Changing a nanobody against the UPF0102 protein Amico_1525

The target is the UPF0102 protein Amico_1525 from Aminobacterium: MDHVALGRWGEETASAFLQKKGWRIIERNVSFPRGELDIVAMDKKELVIVEVRTRSVGRIMPPEESVGPVKIRRLIRTGFLYIDQVQWSGIWRIDLVGITCHNNMSSYTVKHYSDITNGMMLS

The starting nanobody, numbered sequentially along its chain, is: QVQLVESGGGLVQAGGSLRLSCVVSGSISSTVSMGWYRQAPGKQRELVAAIKSRGSTIYVDSVKGRFTISKDNAKKTVYLQMNSLKPEDTADYFCNLRDLNSGGLVVWGQGTQVTVSS

A model of the two together, with the target as the first chain:
């Protein structure tokens, strides 16, 4: 499977996972000049921006470990741009969904990390 | 039920101007934000300009000074005035409406094609 197909499958899989948790998917793949948001969703009254990371089995590094401080800062910046554009008045956060794909996507593991920007949005 | 209908696209020579219109049908709240996006073949849809619910505007750098977004609340219409058009502005242009504070609404128009010939 090529990189584009794996990423598309990962976002579909993350969306289904979040919907099963009772979240409502608002939109996907929101582009800004210097960033993109994968999923924007509602968890009850809280707006959640969800970064999706997908890896095939056989990689040493889990998908969540590919999100370092530089990427988190870009997510925060892009998140604030979205919040400002829509003038969201409620609470919001950034989560990570990491997906490890096995055996031609016949099996996979999903890990959900809430509020991955803890401490980095303090200013 | 909210719908968006774009118009005003077409073929224009480089250096020319076009004015796009986006008419909103249905009931909308005072918290909507609206914008214009564009998508060239083989590229992702990208923001061009937006007007926030409180009236301030956002532009991407590539269109600043050339494009102007405006709205007419009485006509429920958002405009994109595009001046000094360049071949790289060739794209399908989409109107978008978001109202996350009033039920999480996101609406896209069908698009209007703009072709800028050199």
């Amino acid at each position: 499977m090529d990189h584009v197909a794996l990423g598309r499958w990962g976002e579909e899989t993350a969306s289904a996972f979040l919907q099963k948790k009772g979240w409502r998917i608002i939109e996907r793949n929101v582009s800004f000049p210097r960033g993109e948001l994968d999923i924007v969703a509602m968890d009850k009254k809280e707006l959640v921006i969800v970064e999706v990371r997908t890896r095939s089995v056989g990689r040493i590094m889990p998908p969540e470990e590919s999100v370092g401080p530089v990427k988190i800062r870009r997510l925060i910046r892009t998140g604030f741009l979205y919040i400002d554009q829509v003038q969201w008045s409620g609470i919001w956060r950034i989560d990570l969904v990491g997906i490890t794909c096995h055996n031609n996507m016949s099996s996979y593991t999903v890990k959900h990390y809430s509020d991955i920007t803890n401490g980095m949005m303090l200013s | 039920q909210v719908q968006l209908v774009e118009s005003g696209g077409g073929l224009v020579q480089a250096g020319g101007s076009l004015r796009l219109s986006c008419v909103v049908s249905g009931s909308i709240s005072s918290t909507v934000s609206m914008g214009w996006y564009r998508q060239a073949p083989g590229k992702q849809r990208e923001l061009v300009a937006a007007i926030k619910s409180r009236g301030s505007t956002i532009y991407v750098d590539s269109v600043k000074g050339r494009f102007t977004i405006s709205k007419d609340n009485a006509k429920k219409t958002v405009y994109l005035q595009m001046n000094s058009l360049k071949p790289e502005d060739t794209a399908d242009y989409f109107c978008n409406l978001r109202d996350l504070n009033s039920g999480g609404l996101v609406v896209w128009g069908q698009g209007t094609q703009v072709t800028v010939s050199s």

Every structure and every effect on binding here is computed, not measured.

The first design makes the change Gly103Leu in the binder's CDR3, where the glycine backbone hydrogen bonds to the target's Arg24. Gly103Leu is a probable impairment, and a large one. The model no longer places the binder with any confidence, so there are no new contacts to read. A branched, greasy side chain may be a poor neighbor for the charged arginine, though that is only an inference.

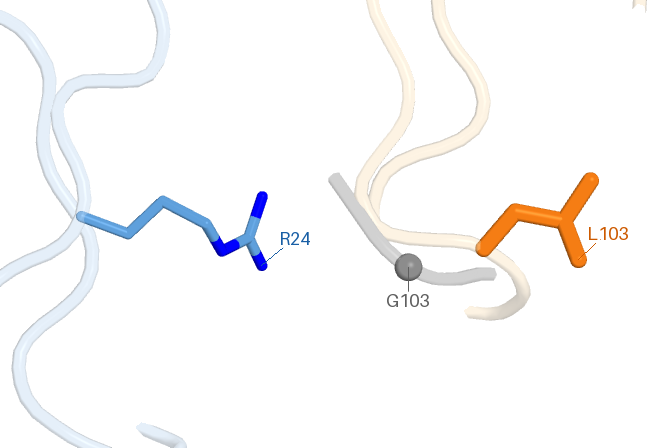
Gly103Leu beside the target's Arg24, with the old residue in gray, the new side chain in orange and the target in blue. In every panel, a dashed line is a polar contact in that particular model; only those that persist from model to model count as bonds in the text.

Gly103Lys changes the same glycine, with its backbone bond to the target's Arg24. With this change, binding is predicted to stay about flat. The lysine keeps that bond, while the binder's Leu100 loses contact with the target's Ile26. So the position can take a long side chain, perhaps because a flexible, polar one can turn toward solvent. The starting sequence remains the working design.

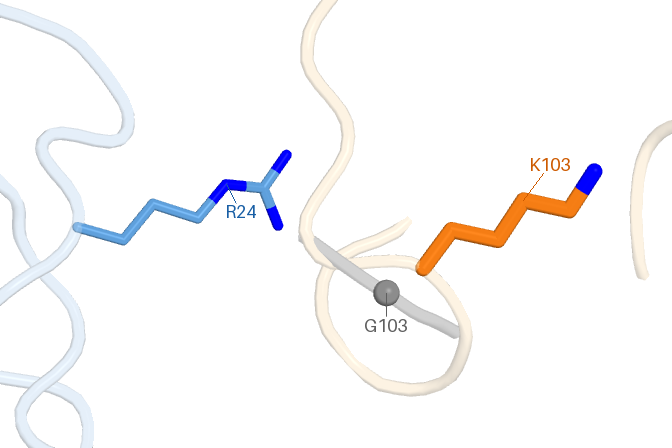
Gly103Lys with the target's Arg24.

The next design combines Arg54Asp, Arg98Tyr, Asn101Ala and Leu105Ile. In CDR2, Arg54 lies against the target's Gln87 and bonds to it through its backbone. In CDR3, Arg98 forms a salt bridge with the target's Glu27 and rests on Tyr82 and Val86. The binder's Asn101 hydrogen bonds to the target's Gln87 and Ser89 and touches Trp88, while Leu105 has no steady partner. The predicted result is a major setback, and no reliable complex emerges. Giving up both the salt bridge and the asparagine's hydrogen bonds is a plausible cause, but no single change can be blamed.

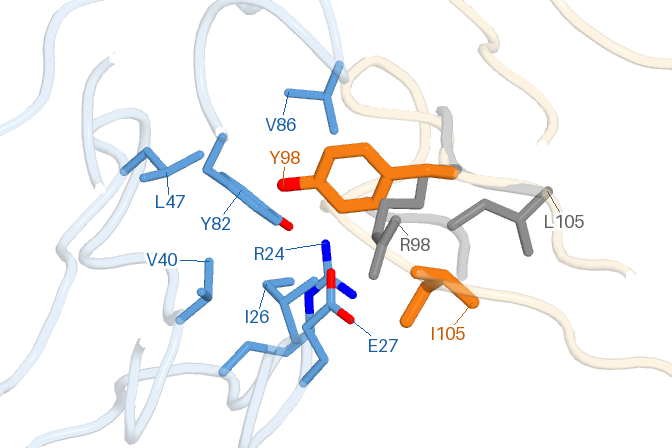
Arg98Tyr and Leu105Ile, laid onto the earlier design's pose, near the target's Arg24, Ile26, Glu27, Tyr82 and Val86.

Lys52Asn, Ser53Leu, Arg98Lys and Gly104Pro come next, together. The binder's Lys52 forms a salt bridge with the target's Asp84 and lies along Gln85 and Gln87. Its neighbor Ser53 hydrogen bonds to Gln87, Arg98 pairs with Glu27, and Gly104 only grazes the target's Arg24 and Ile26. This set presumably makes the binder superior to the working design, and it is carried forward.

Asn52 now bonds to the backbone of the target's Asp84 and rests on Gln85, while the binder's Arg54 takes over the Asp84 salt bridge. Leu53 keeps a backbone bond to Gln87, Lys98 keeps the Glu27 bridge, and Pro104 sits against Arg24 and Ile26. The binder's Ser33 engages Gln85 more fully, as Tyr37 and Ile58 let go of it and Arg45 loses the target's Ser31. Proline may stiffen CDR3 while adding nonpolar contact, but the credit belongs to the group.

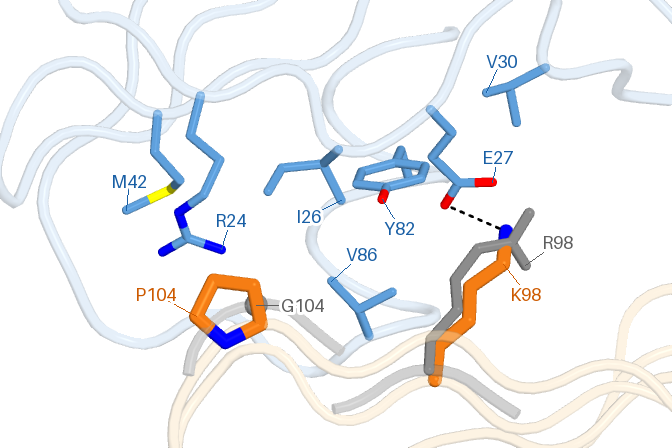
Arg98Lys and Gly104Pro with the target's Arg24, Ile26, Glu27, Tyr82 and Val86.

Another design combines Ala50Pro, Ile58Ser, Leu100Tyr and Pro104Val. The binder's Ala50 touches the target's Gln85, and Ile58 now lies on Phe32 and Pro33. In CDR3, Leu100 nestles among the target's Ile26, Tyr82, Val86 and Trp88, and Pro104 covers Arg24 and Ile26. In silico, affinity falls far below the working design's, and the binder finds no trustworthy position. Proline could distort the strand leading into CDR2, serine gives up nonpolar surface, and tyrosine may crowd the leucine's site, but these effects cannot be separated.

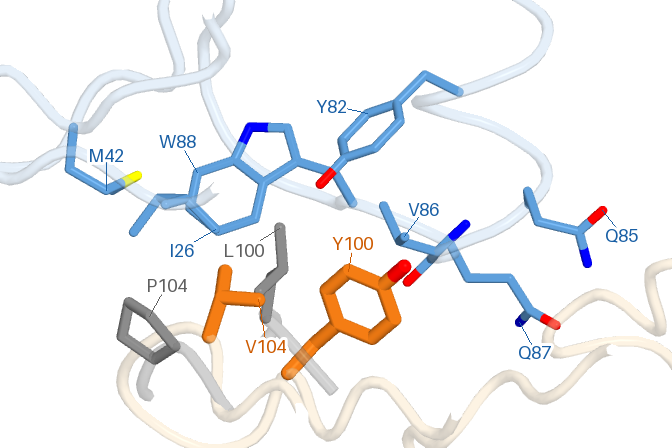
Leu100Tyr and Pro104Val, laid onto the earlier design's pose, near the target's Ile26, Tyr82, Val86 and Trp88.

Lys98Arg restores the original residue where the binder's lysine bridges to the target's Glu27 and touches Val86. Introducing it sharply lowers predicted affinity, leaving the placement uncertain. Arginine made that same bridge in the starting design, so charge cannot be the explanation. Its broader tip may fit poorly alongside the other changes now in place, although the contacts do not show why.

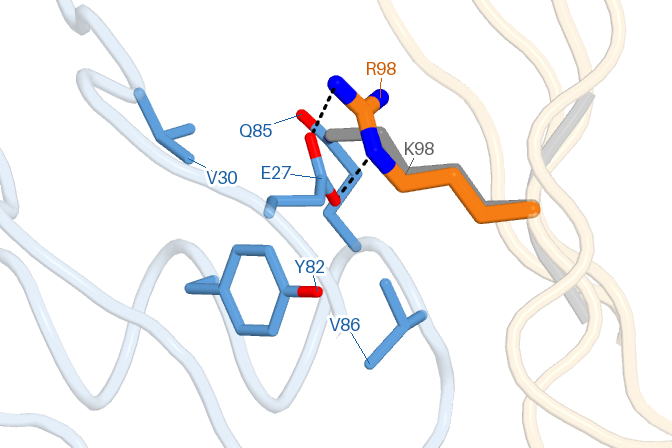
Lys98Arg with the target's Glu27, Tyr82 and Val86.

Lys98Val puts a short, nonpolar residue in place of that lysine and its link to the target's Glu27 and Val86. It is a probable impairment, again large and without a dependable model of the complex. Valine can neither reach as far nor pair with the glutamate. Taken with the arginine result, this suggests that both charge and shape matter here.

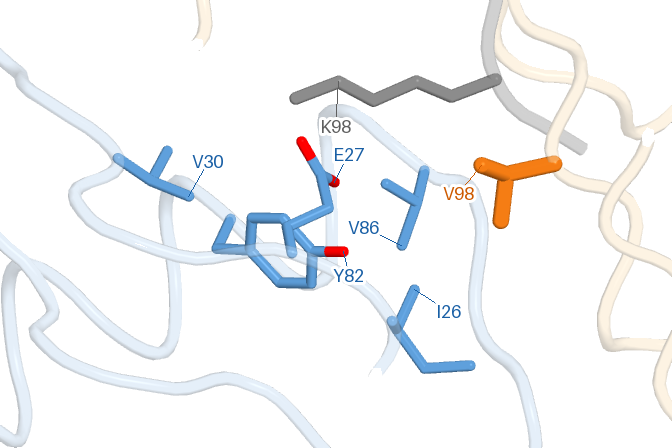
Lys98Val with the target's Ile26, Glu27, Tyr82 and Val86.

Val106Ser changes a CDR3 residue that only brushes the target's Ile26 and Glu27. If it is applied, binding is expected to drop steeply. The model cannot settle on a complex, and such light contacts do not explain that. Valine may help hold the loop's shape, since it favors an extended backbone more than serine does.

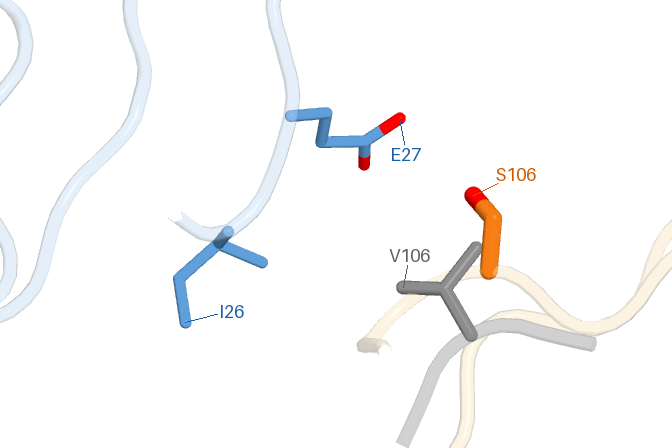
Val106Ser, laid onto the earlier design's pose, near the target's Ile26 and Glu27.

Arg54Gln changes the CDR2 arginine that bridges to the target's Asp84, lies on Gln87 and bonds to it through the backbone. The prediction for Arg54Gln is an improvement, and it joins the working design. Glutamine still rests on Gln87, but the salt bridge goes, as do the backbone bonds from binder positions 53 and 54. Lost contacts do not explain a gain. Possibly the bridge is worth little, and a shorter, neutral amide sits more easily beside Gln87.

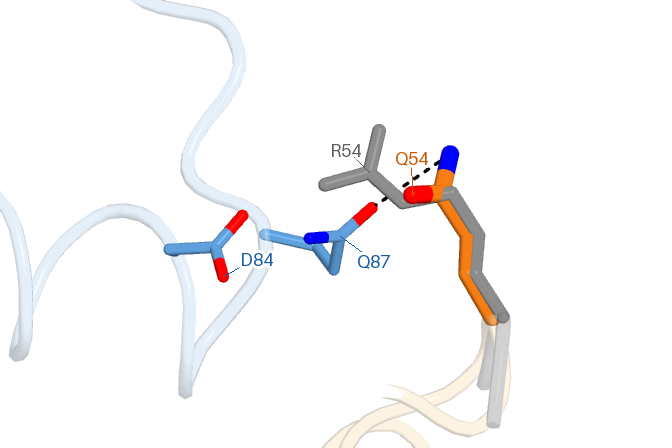
Arg54Gln with the target's Asp84 and Gln87.

Leu53Ser returns the starting residue to a position where the binder's leucine now hardly reaches the target's Gln87. It presumably makes the binder superior to the working design, and it is kept. Serine touches Gln87 just as lightly, but the binder's Ile51 gains a backbone hydrogen bond to the target's Gln85. The benefit may be indirect, with a small polar residue letting CDR2 settle. The earlier grouped gain may therefore have come in spite of the leucine.

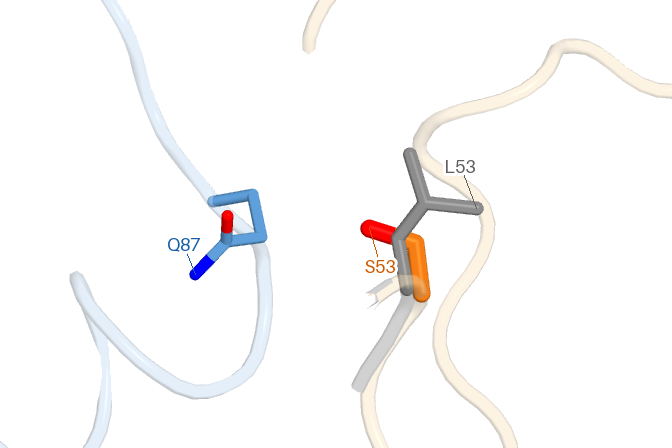
Leu53Ser with the target's Gln87.

The next design carries Ile28Thr, Asn52Lys, Gln54Ser and Lys98Tyr. In CDR1, Ile28 makes no lasting contact. The binder's Asn52 holds the target's Asp84 backbone and Gln85, and Gln54 by now hydrogen bonds to Gln87 as well as resting on it. Lys98 bridges to the target's Glu27 and lies over Tyr82 and Val86. Computed affinity declines heavily relative to the working design.

Thr28 stays clear of the target, Lys52 regains the Asp84 salt bridge, Ser54 scarcely meets Gln87, and Tyr98 offers Glu27 only a hydrogen bond. In the binder's framework, Leu47 loses the target's Ser31 and Pro33, while Tyr37 picks up Gln85 and Gln44 picks up Ser31. The binder seems to shift, though no one change can be singled out.

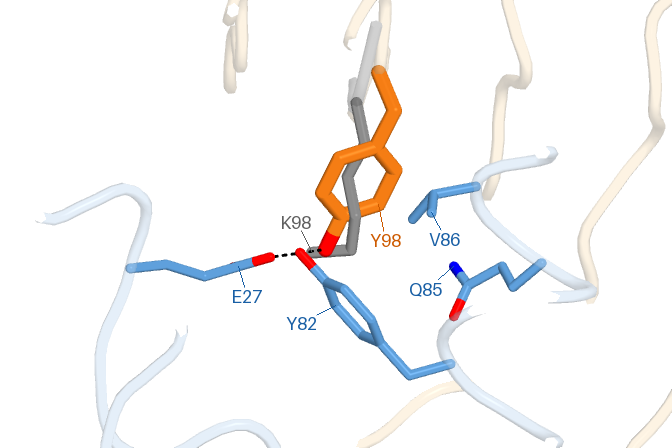
Lys98Tyr with the target's Glu27, Tyr82, Gln85 and Val86.

Ser33Asn changes the CDR1 serine that touches the target's Gln85 and hydrogen bonds to its backbone. Introducing it greatly lowers predicted affinity. Asparagine touches Gln85 and Val86 but misses the hydrogen bond. The binder's Ile51 also loses its bond to Gln85, and its Leu47 comes off the target's Ser31 and Pro33. The larger side chain probably props the two surfaces apart.

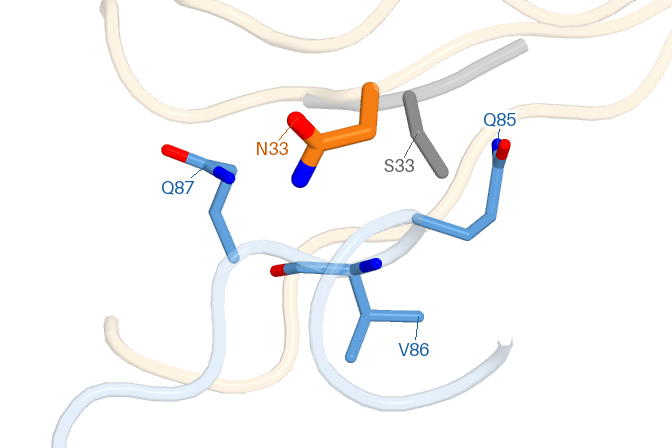
Ser33Asn with the target's Gln85, Val86 and Gln87.

Ile58Asn changes the CDR2 residue lying across the target's Phe32 and Pro33. It is a probable impairment, clear but not drastic. Asparagine retains only Pro33, the binder's Val60 loses that proline, and the bond from Ile51 to the target's Gln85 disappears. A polar amide is likely a poor cover for these nonpolar rings.

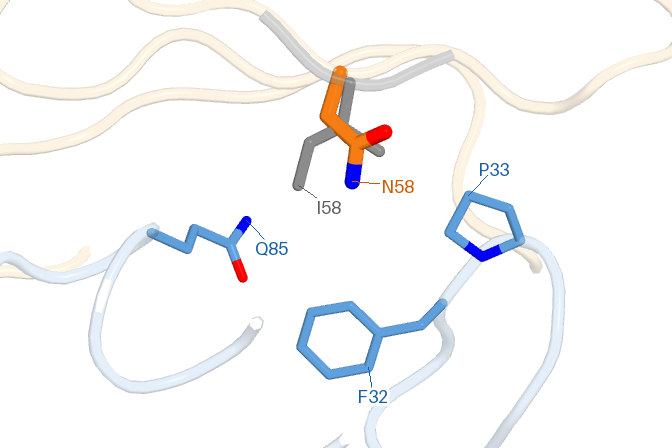
Ile58Asn with the target's Phe32, Pro33 and Gln85.

Gly103Asn revisits the CDR3 glycine, which by this point has no steady contact with the target. With it, binding should stay about level in the model, so the working design keeps glycine. Asparagine adds a hydrogen bond to the target's Arg24, but the binder's Pro104 loses Arg24 and Ile51 loses Gln85. The gain and losses may simply cancel.

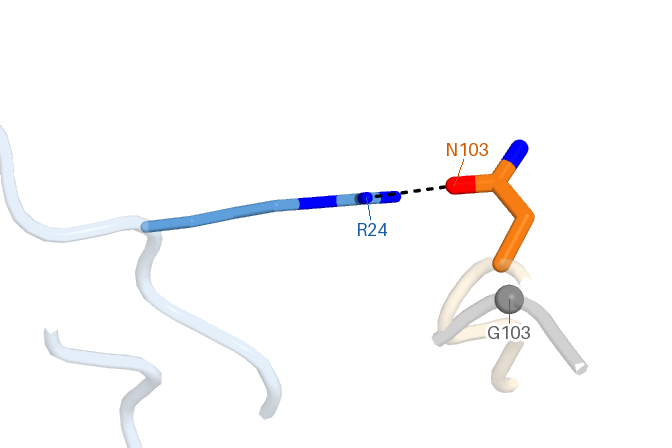
Gly103Asn with the target's Arg24.

Asn52Glu changes the CDR2 asparagine that bonds to the target's Asp84 backbone and rests on Gln85. The predicted outcome is a severe setback. Glutamate touches only Gln87, the binder's Leu47 leaves the target's Ser31 and Pro33, and Ile51 loses its bond to Gln85. A carboxylate cannot donate a hydrogen bond as the amide can, and it is probably repelled by Asp84.

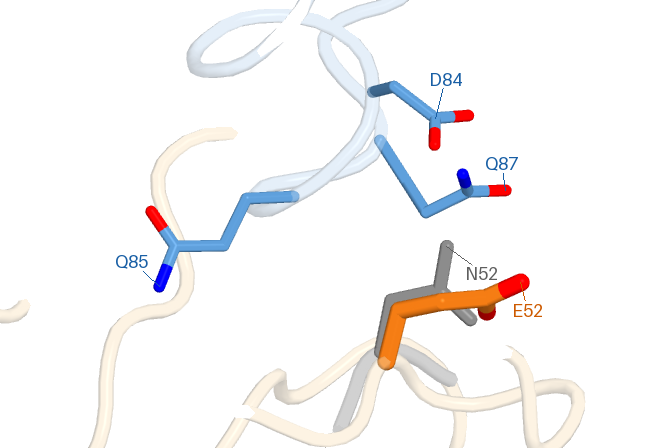
Asn52Glu with the target's Asp84, Gln85 and Gln87.

The best design overall carries Lys52Asn, Arg54Gln, Arg98Lys and Gly104Pro, with position 53 back to serine. It has a confidently modelled interface and is predicted to bind far better than the start. Its sequence is: QVQLVESGGGLVQAGGSLRLSCVVSGSISSTVSMGWYRQAPGKQRELVAAINSQGSTIYVDSVKGRFTISKDNAKKTVYLQMNSLKPEDTADYFCNLKDLNSGPLVVWGQGTQVTVSS

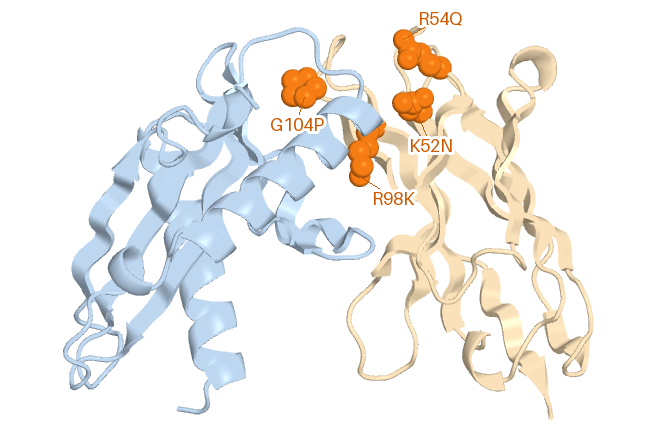
The whole final complex, with the target in pale blue, the binder in pale orange and the side chains that differ from the start as orange spheres.

Along the target's stretch from Asp84 to Gln87, the predictions favor compact, neutral, polar binder residues: serine at 33 and 53, asparagine at 52 and glutamine at 54. Near the target's Glu27, Tyr82 and Val86, they favor lysine at 98. The binder's Leu100 and Asn101 supply nonpolar contact and hydrogen bonds around the target's Trp88 and Ser89, and Pro104 covers Arg24 and Ile26, although none of these was changed alone. The target's Phe32 and Pro33 suit a nonpolar cover from the binder's Ile58, helped by Leu47 and Val60, with its Asp61 pairing with the target's Arg34 nearby.

The predictions argue against a larger residue at binder position 33, an acid at 52, leucine at 53 or 103, a polar residue at 58 or 106, and replacing Lys98 in this setting, even with arginine. Position 103 tolerates lysine or asparagine without benefit, and the better designs do without a salt bridge to the target's Asp84.